Client: Which surface does this minibinder cover on ErpA, the iron-sulfur cluster insertion protein from Alphaproteobacteria?

Target: MVKISFDLPTEEQKTETASTQQLLLTERAAKRILHIMQKKDEDHLQLRLSVQGGGCSGYSYIFKLTTEQKADDIIIQHESTPDAKVVVDPMSFNYLKGSTIDFEETLEVSQFVVNNPNATSSCGCGSSFSL

Starting binder: SMSADEAADRLVEEASQYDDADIAQTNFNAQFKVIMKKFVAEDGLTPKEVRALYRKHNRKLLKKIAPLMNQ

Modelled complex:
Amino acid sequence: MVKISFDLPTEEQKTETASTQQLLLTERAAKRILHIMQKKDEDHLQLRLSVQGGGCSGYSYIFKLTTEQKADDIIIQHESTPDAKVVVDPMSFNYLKGSTIDFEETLEVSQFVVNNPNATSSCGCGSSFSL
Amino acid sequence: SMSADEAADRLVEEASQYDDADIAQTNFNAQFKVIMKKFVAEDGLTPKEVRALYRKHNRKLLKKIAPLMNQ
């Protein structure tokens, strides 16, 4: 049994470098988090991103402001604005990896968005409602 | 069982508890889309009805979070 384990690490080194394993935060979204922190005068404020739902009916993303971190949280930052942090629990991270957290500001809407550039049609049930 | 209008109203109340306008709007829009897919599939809600529900309830949300937008 131990002999089999020694052979596996060599093979795993070649297969685990996929570019879709990261969750990215854009500078635009990070600056918006900084804006919220400044407006509230709270230097330790973080943005928690969680995933509800799943499967073919789609995911719902929930953003919350928090000062709490859990020991196994994944912390996401943009290098130009390291004080702005997104924290993600490991369960939610599995659904979010490969995505980018951005901020959308148009004449009609101002909101955080999660974009997955690798999604072509996730389950074929991604009908969007016209607003 | 809850109606689409009652479900959307609960989303407004939940979203209005956030203390930032961008976060409130973000969470409302995300949850509204997911919940309305259920009512489209199960109750046959039309796209026109969904848009009407969105306009009604988003207006209610904007009124509740208006003080946050002018901070």

Consultant: Its second helix lies across target strands bearing Ile62, Phe63 and Phe112, between a helix carrying Arg32 and a tail carrying Phe129 and Leu131. All structures and effects on binding here are computed predictions, not measurements.

Client: Binder Asp22 forms a salt bridge with target Arg32, hydrogen-bonds to Ser110 and touches Phe103; binder Tyr54 meets target Leu131. Does Asp22→Gln + Tyr54→Met enhance affinity?

Consultant: No, predicted affinity is greatly diminished, and the binder has no reliable placement. Losing the salt bridge may matter, but either replacement could be responsible.

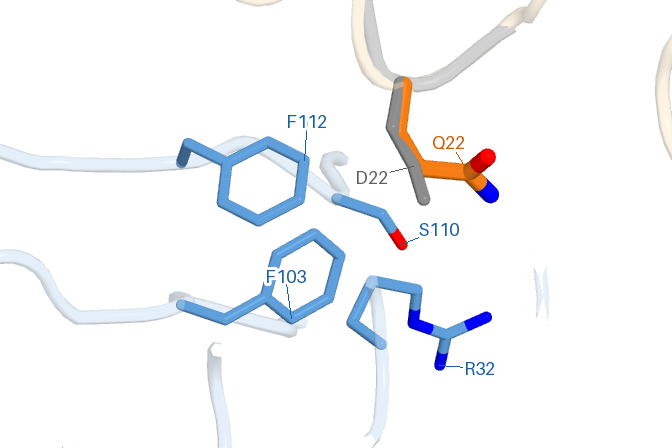
Asp22→Gln beside target Arg32, Phe103, Ser110 and Phe112, with the old side chain gray, the new orange and target residues blue. Each close-up shows one of several predicted models, with close polar atoms joined by dashes; a bond that most other predictions lack is treated as absent in the text.

Client: Binder Ala30 grazes target Ser60 and Tyr61. Does Ala30→Ser favour or disfavour binding?

Consultant: It favours predicted binding and becomes the baseline, the design that later replacements build on. Serine hydrogen-bonds to the backbone of target Tyr61, so its small hydroxyl probably helps fasten the helix to that strand.

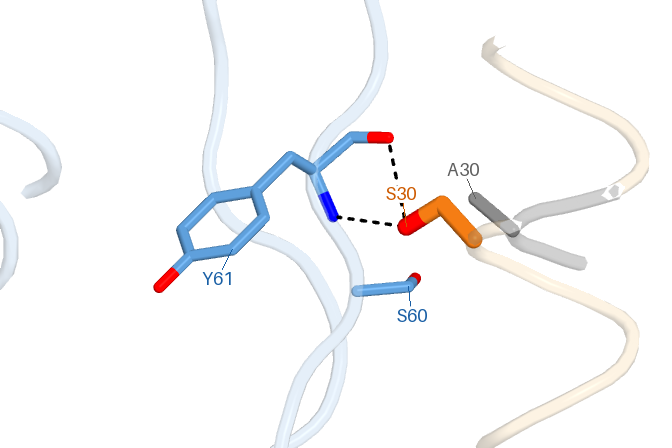
Ala30→Ser beside target Ser60 and Tyr61.

Client: Binder Gln31 rests on target Ile62, and binder Lys37 on target Ser57. Would Gln31→Arg + Lys37→Arg be an upgrade?

Consultant: Yes, a predicted upgrade, and both are kept. Arg31 touches target Ser60 as well as Ile62, while Arg37 lies against target Phe129. Arginine's flat end may suit that ring, though neither replacement is isolated here.

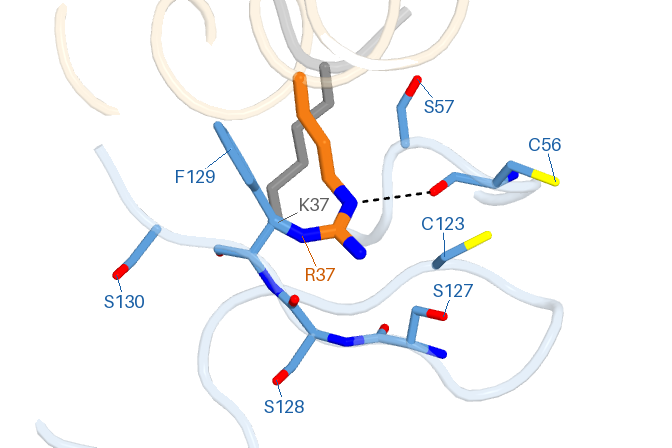
Lys37→Arg with target residues including Ser57 and Phe129.

Client: Binder Thr26 sits against target Phe63 and Phe112, hydrogen-bonding to the latter's backbone. Would Thr26→Ser bind any differently?

Consultant: Yes, much more weakly in the prediction, with no dependable bound arrangement. Serine retains the hydroxyl, so threonine's methyl group may provide packing that this baseline needs.

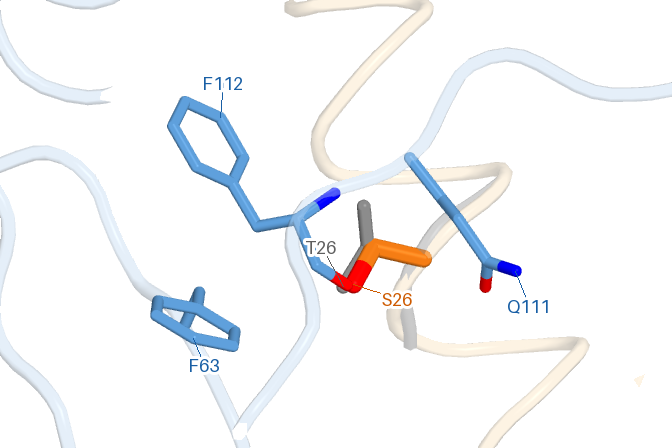
Thr26→Ser laid onto the earlier pose, near target Phe63, Gln111 and Phe112.

Client: Thr26 therefore keeps those contacts, and binder Arg31 touches target Ser60 and Ile62. Is binding lost with Thr26→Ala + Arg31→Gln?

Consultant: Yes, predicted binding declines. Ala26 still meets both rings but cannot make the hydrogen bond, and Gln31 retains only target Ile62. Either loss could contribute, although binder Ile23 gains contact with target Leu47.

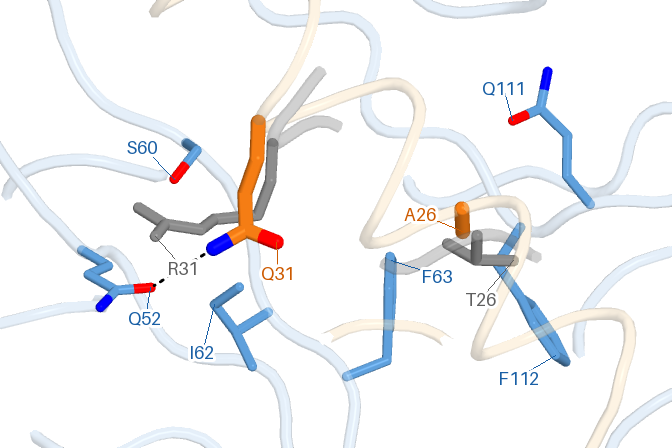
Thr26→Ala + Arg31→Gln with target residues including Ser60, Ile62, Phe63 and Phe112.

Client: In the binder, Thr26 is unchanged, Val50 and Asn58 lack steady partners, and Val40 touches target Phe129. Does Thr26→Ser + Val40→Ile + Val50→Ala + Asn58→His enhance affinity?

Consultant: Yes, predicted affinity is enhanced, and all four enter the baseline. Ser26 keeps threonine's contacts and adds target Gln111. Ile40 and Ala50 both meet target Phe129, while His58 brushes target Glu108 and Val109. Elsewhere, binder Gln25 hydrogen-bonds to the backbone of target Ser110, binder Asn29 reaches target Leu131, and binder Ile23 trades target Phe112 for Leu47.

Since Ser26 alone fares badly, its effect appears to depend on its companions, perhaps because repacking around Phe129 reseats the helix.

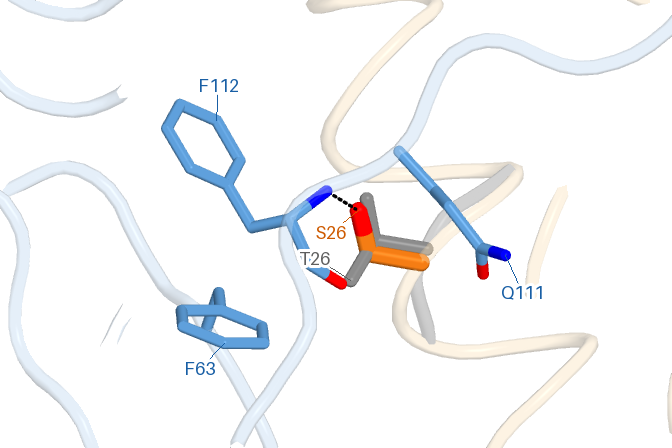
Thr26→Ser beside target Phe63, Gln111 and Phe112.

Client: Binder Met36 leans on target Phe129. Does Met36→Phe favour or disfavour binding?

Consultant: It does neither in the prediction, so methionine stays. Phenylalanine touches the same ring, suggesting that either hydrophobic side chain serves.

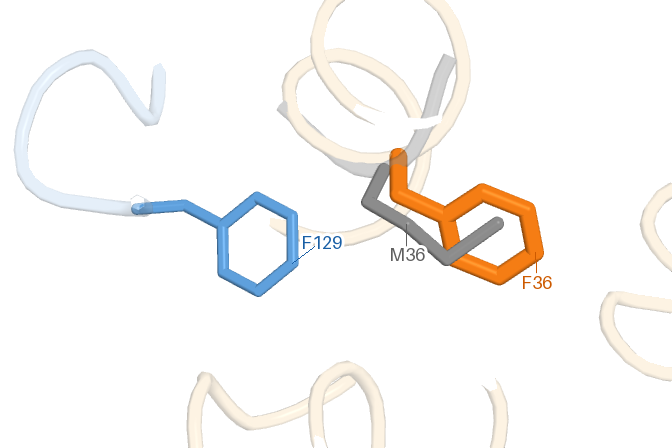
Met36→Phe beside target Phe129.

Client: Binder Ile23 nestles among target Leu47, Phe63 and Leu65, and binder Tyr54 meets target Leu131. Suppose someone swaps in Ile23→Trp + Tyr54→Ile. Is that an upgrade?

Consultant: No, a large predicted downgrade, without a trustworthy placement. Tryptophan may be too bulky for that hydrophobic patch, but losing the tyrosine could also hurt.

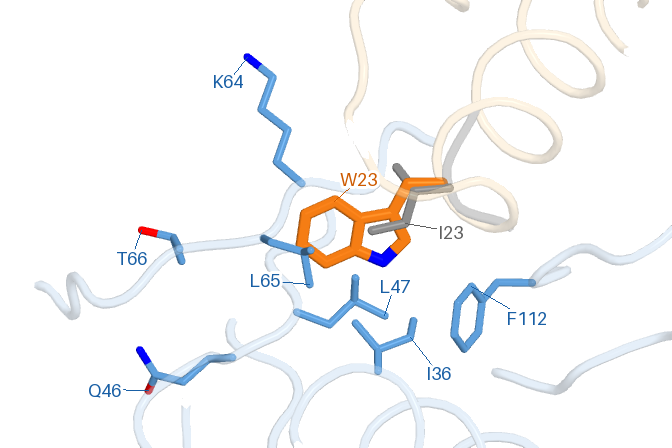
Ile23→Trp laid onto the earlier pose, with target residues including Leu47, Leu65 and Phe112.

Client: Binder Ser26 touches target Phe63, Gln111 and Phe112, and binder Met36 touches target Phe129. Would Ser26→Leu + Met36→Trp bind any differently?

Consultant: Yes, it is expected to bind far more weakly, and no convincing complex emerges. Both side chains grow, and leucine cannot make serine's hydrogen bond, so crowding or a lost anchor is plausible.

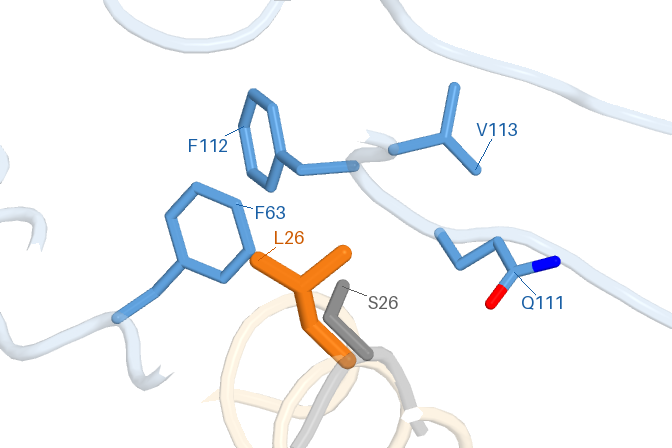
Ser26→Leu laid onto the earlier pose, near target Phe63, Gln111, Phe112 and Val113.

Client: Binder Ser16 has no steady target contact, while binder Arg31 now touches just target Ile62. Is binding lost with Ser16→Ala + Arg31→Glu?

Consultant: No, predicted binding is preserved, and the baseline stands. Glu31 still rests on Ile62, suggesting that this contact relies more on the side chain's carbon stem than on its charge.

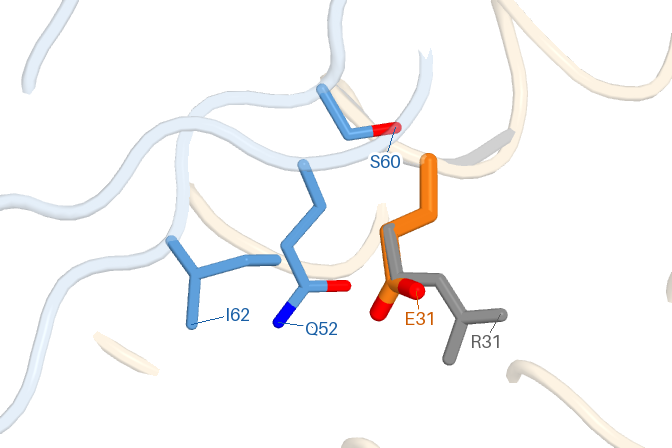
Arg31→Glu beside target Gln52, Ser60 and Ile62.

Client: Binder Asp22 still engages target Arg32, Phe103 and Ser110; binder Phe32 lies against target Phe129 and Leu131. Does Asp22→Thr + Phe32→Tyr enhance affinity?

Consultant: No, computed affinity is comparable, and neither is kept. Thr22 hydrogen-bonds to target Arg32 and Ser110 and touches Phe103, Gln111 and Phe112, which may offset the missing salt bridge. Tyr32 keeps both tail contacts. Other packing shifts, with binder Asn27 and Arg31 leaving target Ile62.

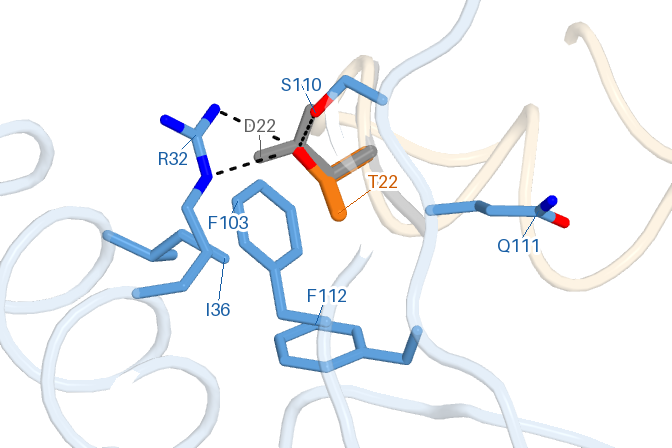
Asp22→Thr with target residues including Arg32, Phe103 and Ser110.

Client: Binder Asn29 hydrogen-bonds to target Gln111, and binder Arg37 to the backbones of target Ser57 and Phe129. Binder Pro47 and Leu68 graze target Phe129 and Lys39, respectively. Does Asn29→Glu + Arg37→Lys + Pro47→Asp + Leu68→Phe favour or disfavour binding?

Consultant: It strongly disfavours predicted binding, leaving the binder's position uncertain. Disturbing those hydrogen bonds is a plausible cause, but no single replacement can be blamed.

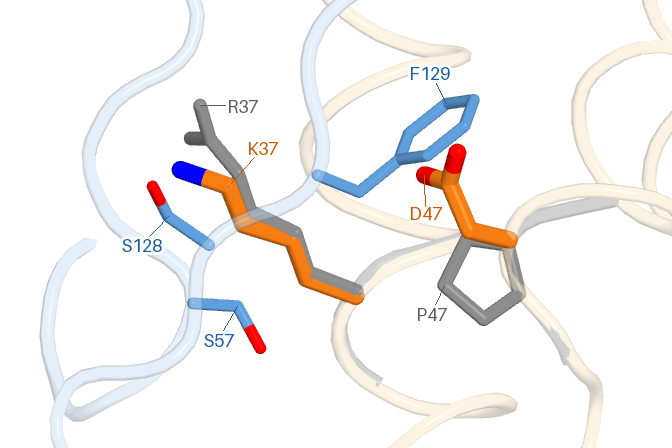
Arg37→Lys + Pro47→Asp laid onto the earlier pose, near target Ser57, Ser128 and Phe129.

Client: Binder Ser26 hydrogen-bonds to the backbone of target Phe112, alongside Phe63 and Gln111. Would Ser26→Asn be an upgrade?

Consultant: No, a large predicted downgrade. Asparagine keeps those contacts, so they don't explain it. However, binder Asp22 loses target Phe103 and Ser110, and binder Asp20 shifts from target Ile36 to Lys40 and Leu65. The larger side chain may displace this end of the helix.

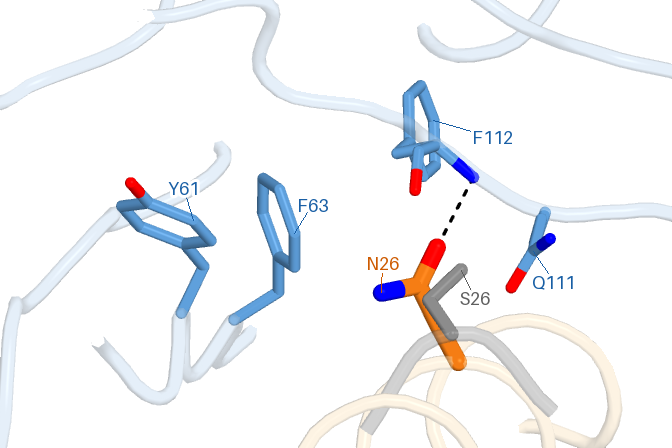
Ser26→Asn beside target Tyr61, Phe63, Gln111 and Phe112.

Client: Binder Ser26 and Asn29 hydrogen-bond to target Phe112 and Gln111, respectively. Binder Lys38 touches target Ser57, and binder Leu62 skims target Glu108. Would Ser26→Asp + Asn29→Leu + Lys38→Leu + Leu62→Met bind any differently?

Consultant: Yes, far more weakly as modelled, with no reliable docking. Burying a charge beside aromatic rings could be costly, as could losing Asn29's hydrogen bond, but this step cannot separate the causes.

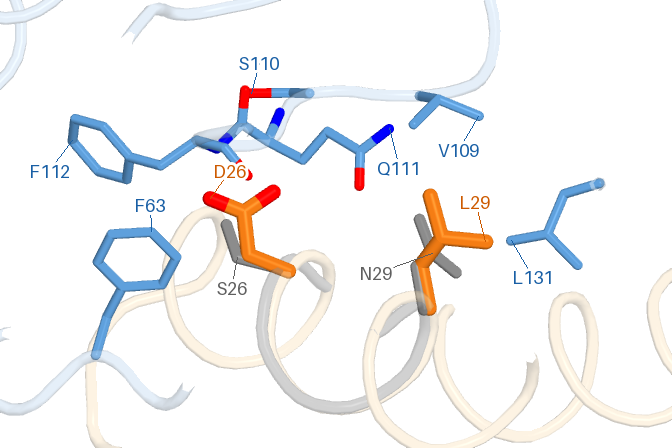
Ser26→Asp + Asn29→Leu laid onto the earlier pose, with target residues including Phe63, Gln111 and Phe112.

Client: Binder Gln25 hydrogen-bonds to the backbone of target Ser110; binder Asn29 bonds to target Gln111 and touches Leu131. Is binding lost with Gln25→Tyr + Asn29→Tyr?

Consultant: Yes, predicted binding declines sharply. Tyr25 meets target Val109 and Gln111, and Tyr29 meets target Gln111 and Leu131, but both hydrogen bonds disappear, as does binder Ser26's contact with Gln111. Ring packing seems a poor substitute for these polar links.

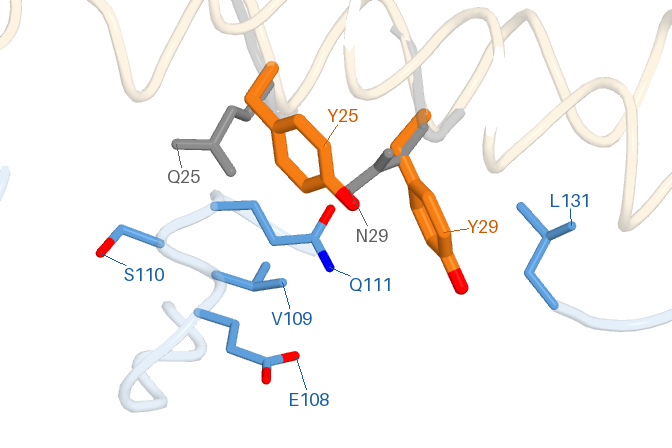
Gln25→Tyr + Asn29→Tyr with target residues including Val109, Ser110, Gln111 and Leu131.

Client: Binder Ser26, Asn29 and Arg37 make the hydrogen bonds already described, and binder Ile40 touches target Phe129. Does Ser26→Arg + Asn29→Ser + Arg37→Tyr + Ile40→Val enhance affinity?

Consultant: No, predicted affinity is greatly diminished. The binder sits differently, with Tyr37 just brushing target Tyr59 and Tyr95 and the other three lacking steady contacts. Arginine may not fit at position 26, though several anchors change together.

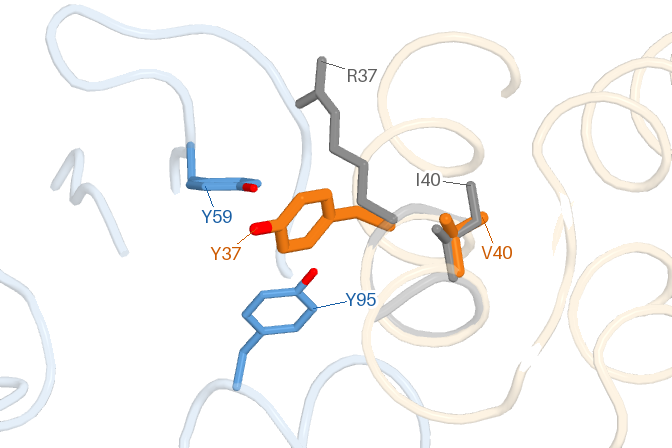
Arg37→Tyr + Ile40→Val near target Tyr59 and Tyr95, with the old binder laid onto the new pose.

Client: Binder Ser26 contacts target Phe63, Gln111 and Phe112, and binder Arg51 rests on target Phe129. Does Ser26→Thr + Arg51→Glu favour or disfavour binding?

Consultant: It disfavours predicted binding. Both positions keep their contacts, but binder Ile23 loses target Phe63, and binder Asn29 loses its packing against target Gln111 and Leu131. The restored methyl may nudge the helix in this baseline, or the charge reversal may be responsible.

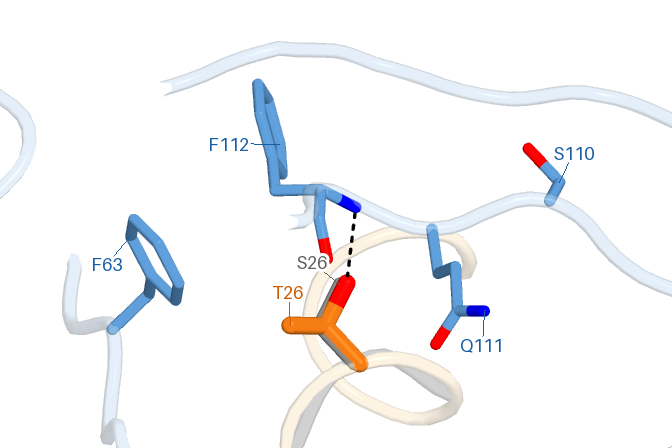
Ser26→Thr beside target Phe63, Ser110, Gln111 and Phe112.

Client: Which design comes out best?

Consultant: The one carrying Thr26→Ser + Ala30→Ser + Gln31→Arg + Lys37→Arg + Val40→Ile + Val50→Ala + Asn58→His. It is predicted to bind far better than the start, with a confidently modelled interface.

Its sequence: SMSADEAADRLVEEASQYDDADIAQSNFNSRFKVIMRKFIAEDGLTPKEARALYRKHHRKLLKKIAPLMNQ

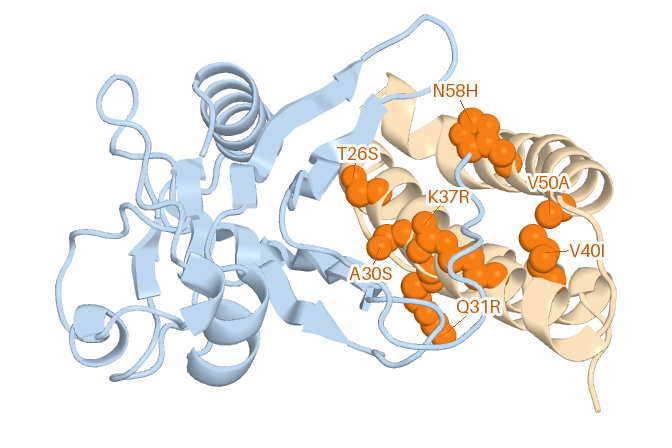
The whole final complex, with the target pale blue, the binder pale orange and side chains that differ from the start as orange spheres.

Client: What does this target want from a binder?

Consultant: The predictions favour a helix whose polar side chains hydrogen-bond to the target's backbone: binder Gln25, Ser26, Asn27 and Ser30 pair with target Ser110, Phe112, Phe63 and Tyr61, respectively. Only Ser30 improves a baseline as a lone replacement. Nearby, they favour a hydrogen-bond partner for target Gln111 at binder position 29, an acidic or hydroxyl partner for target Arg32 at 22, and a medium-sized hydrophobic residue at 23.

The target's Phe129 and Leu131 appear to suit hydrophobic packing from binder positions 32, 36, 40, 50 and 54, with binder Arg37 bonding to the nearby backbone. Binder positions 31, 32 and 36 tolerate some variation.

Position 26 seems to need a small hydroxyl side chain, with the choice of serine or threonine depending on the rest of the design. The predictions argue against anything larger there. Less certainly, since the replacements come in groups, they also discourage tryptophan at 23, removing Tyr54, and giving up the hydrogen bonds at 25, 29 and 37.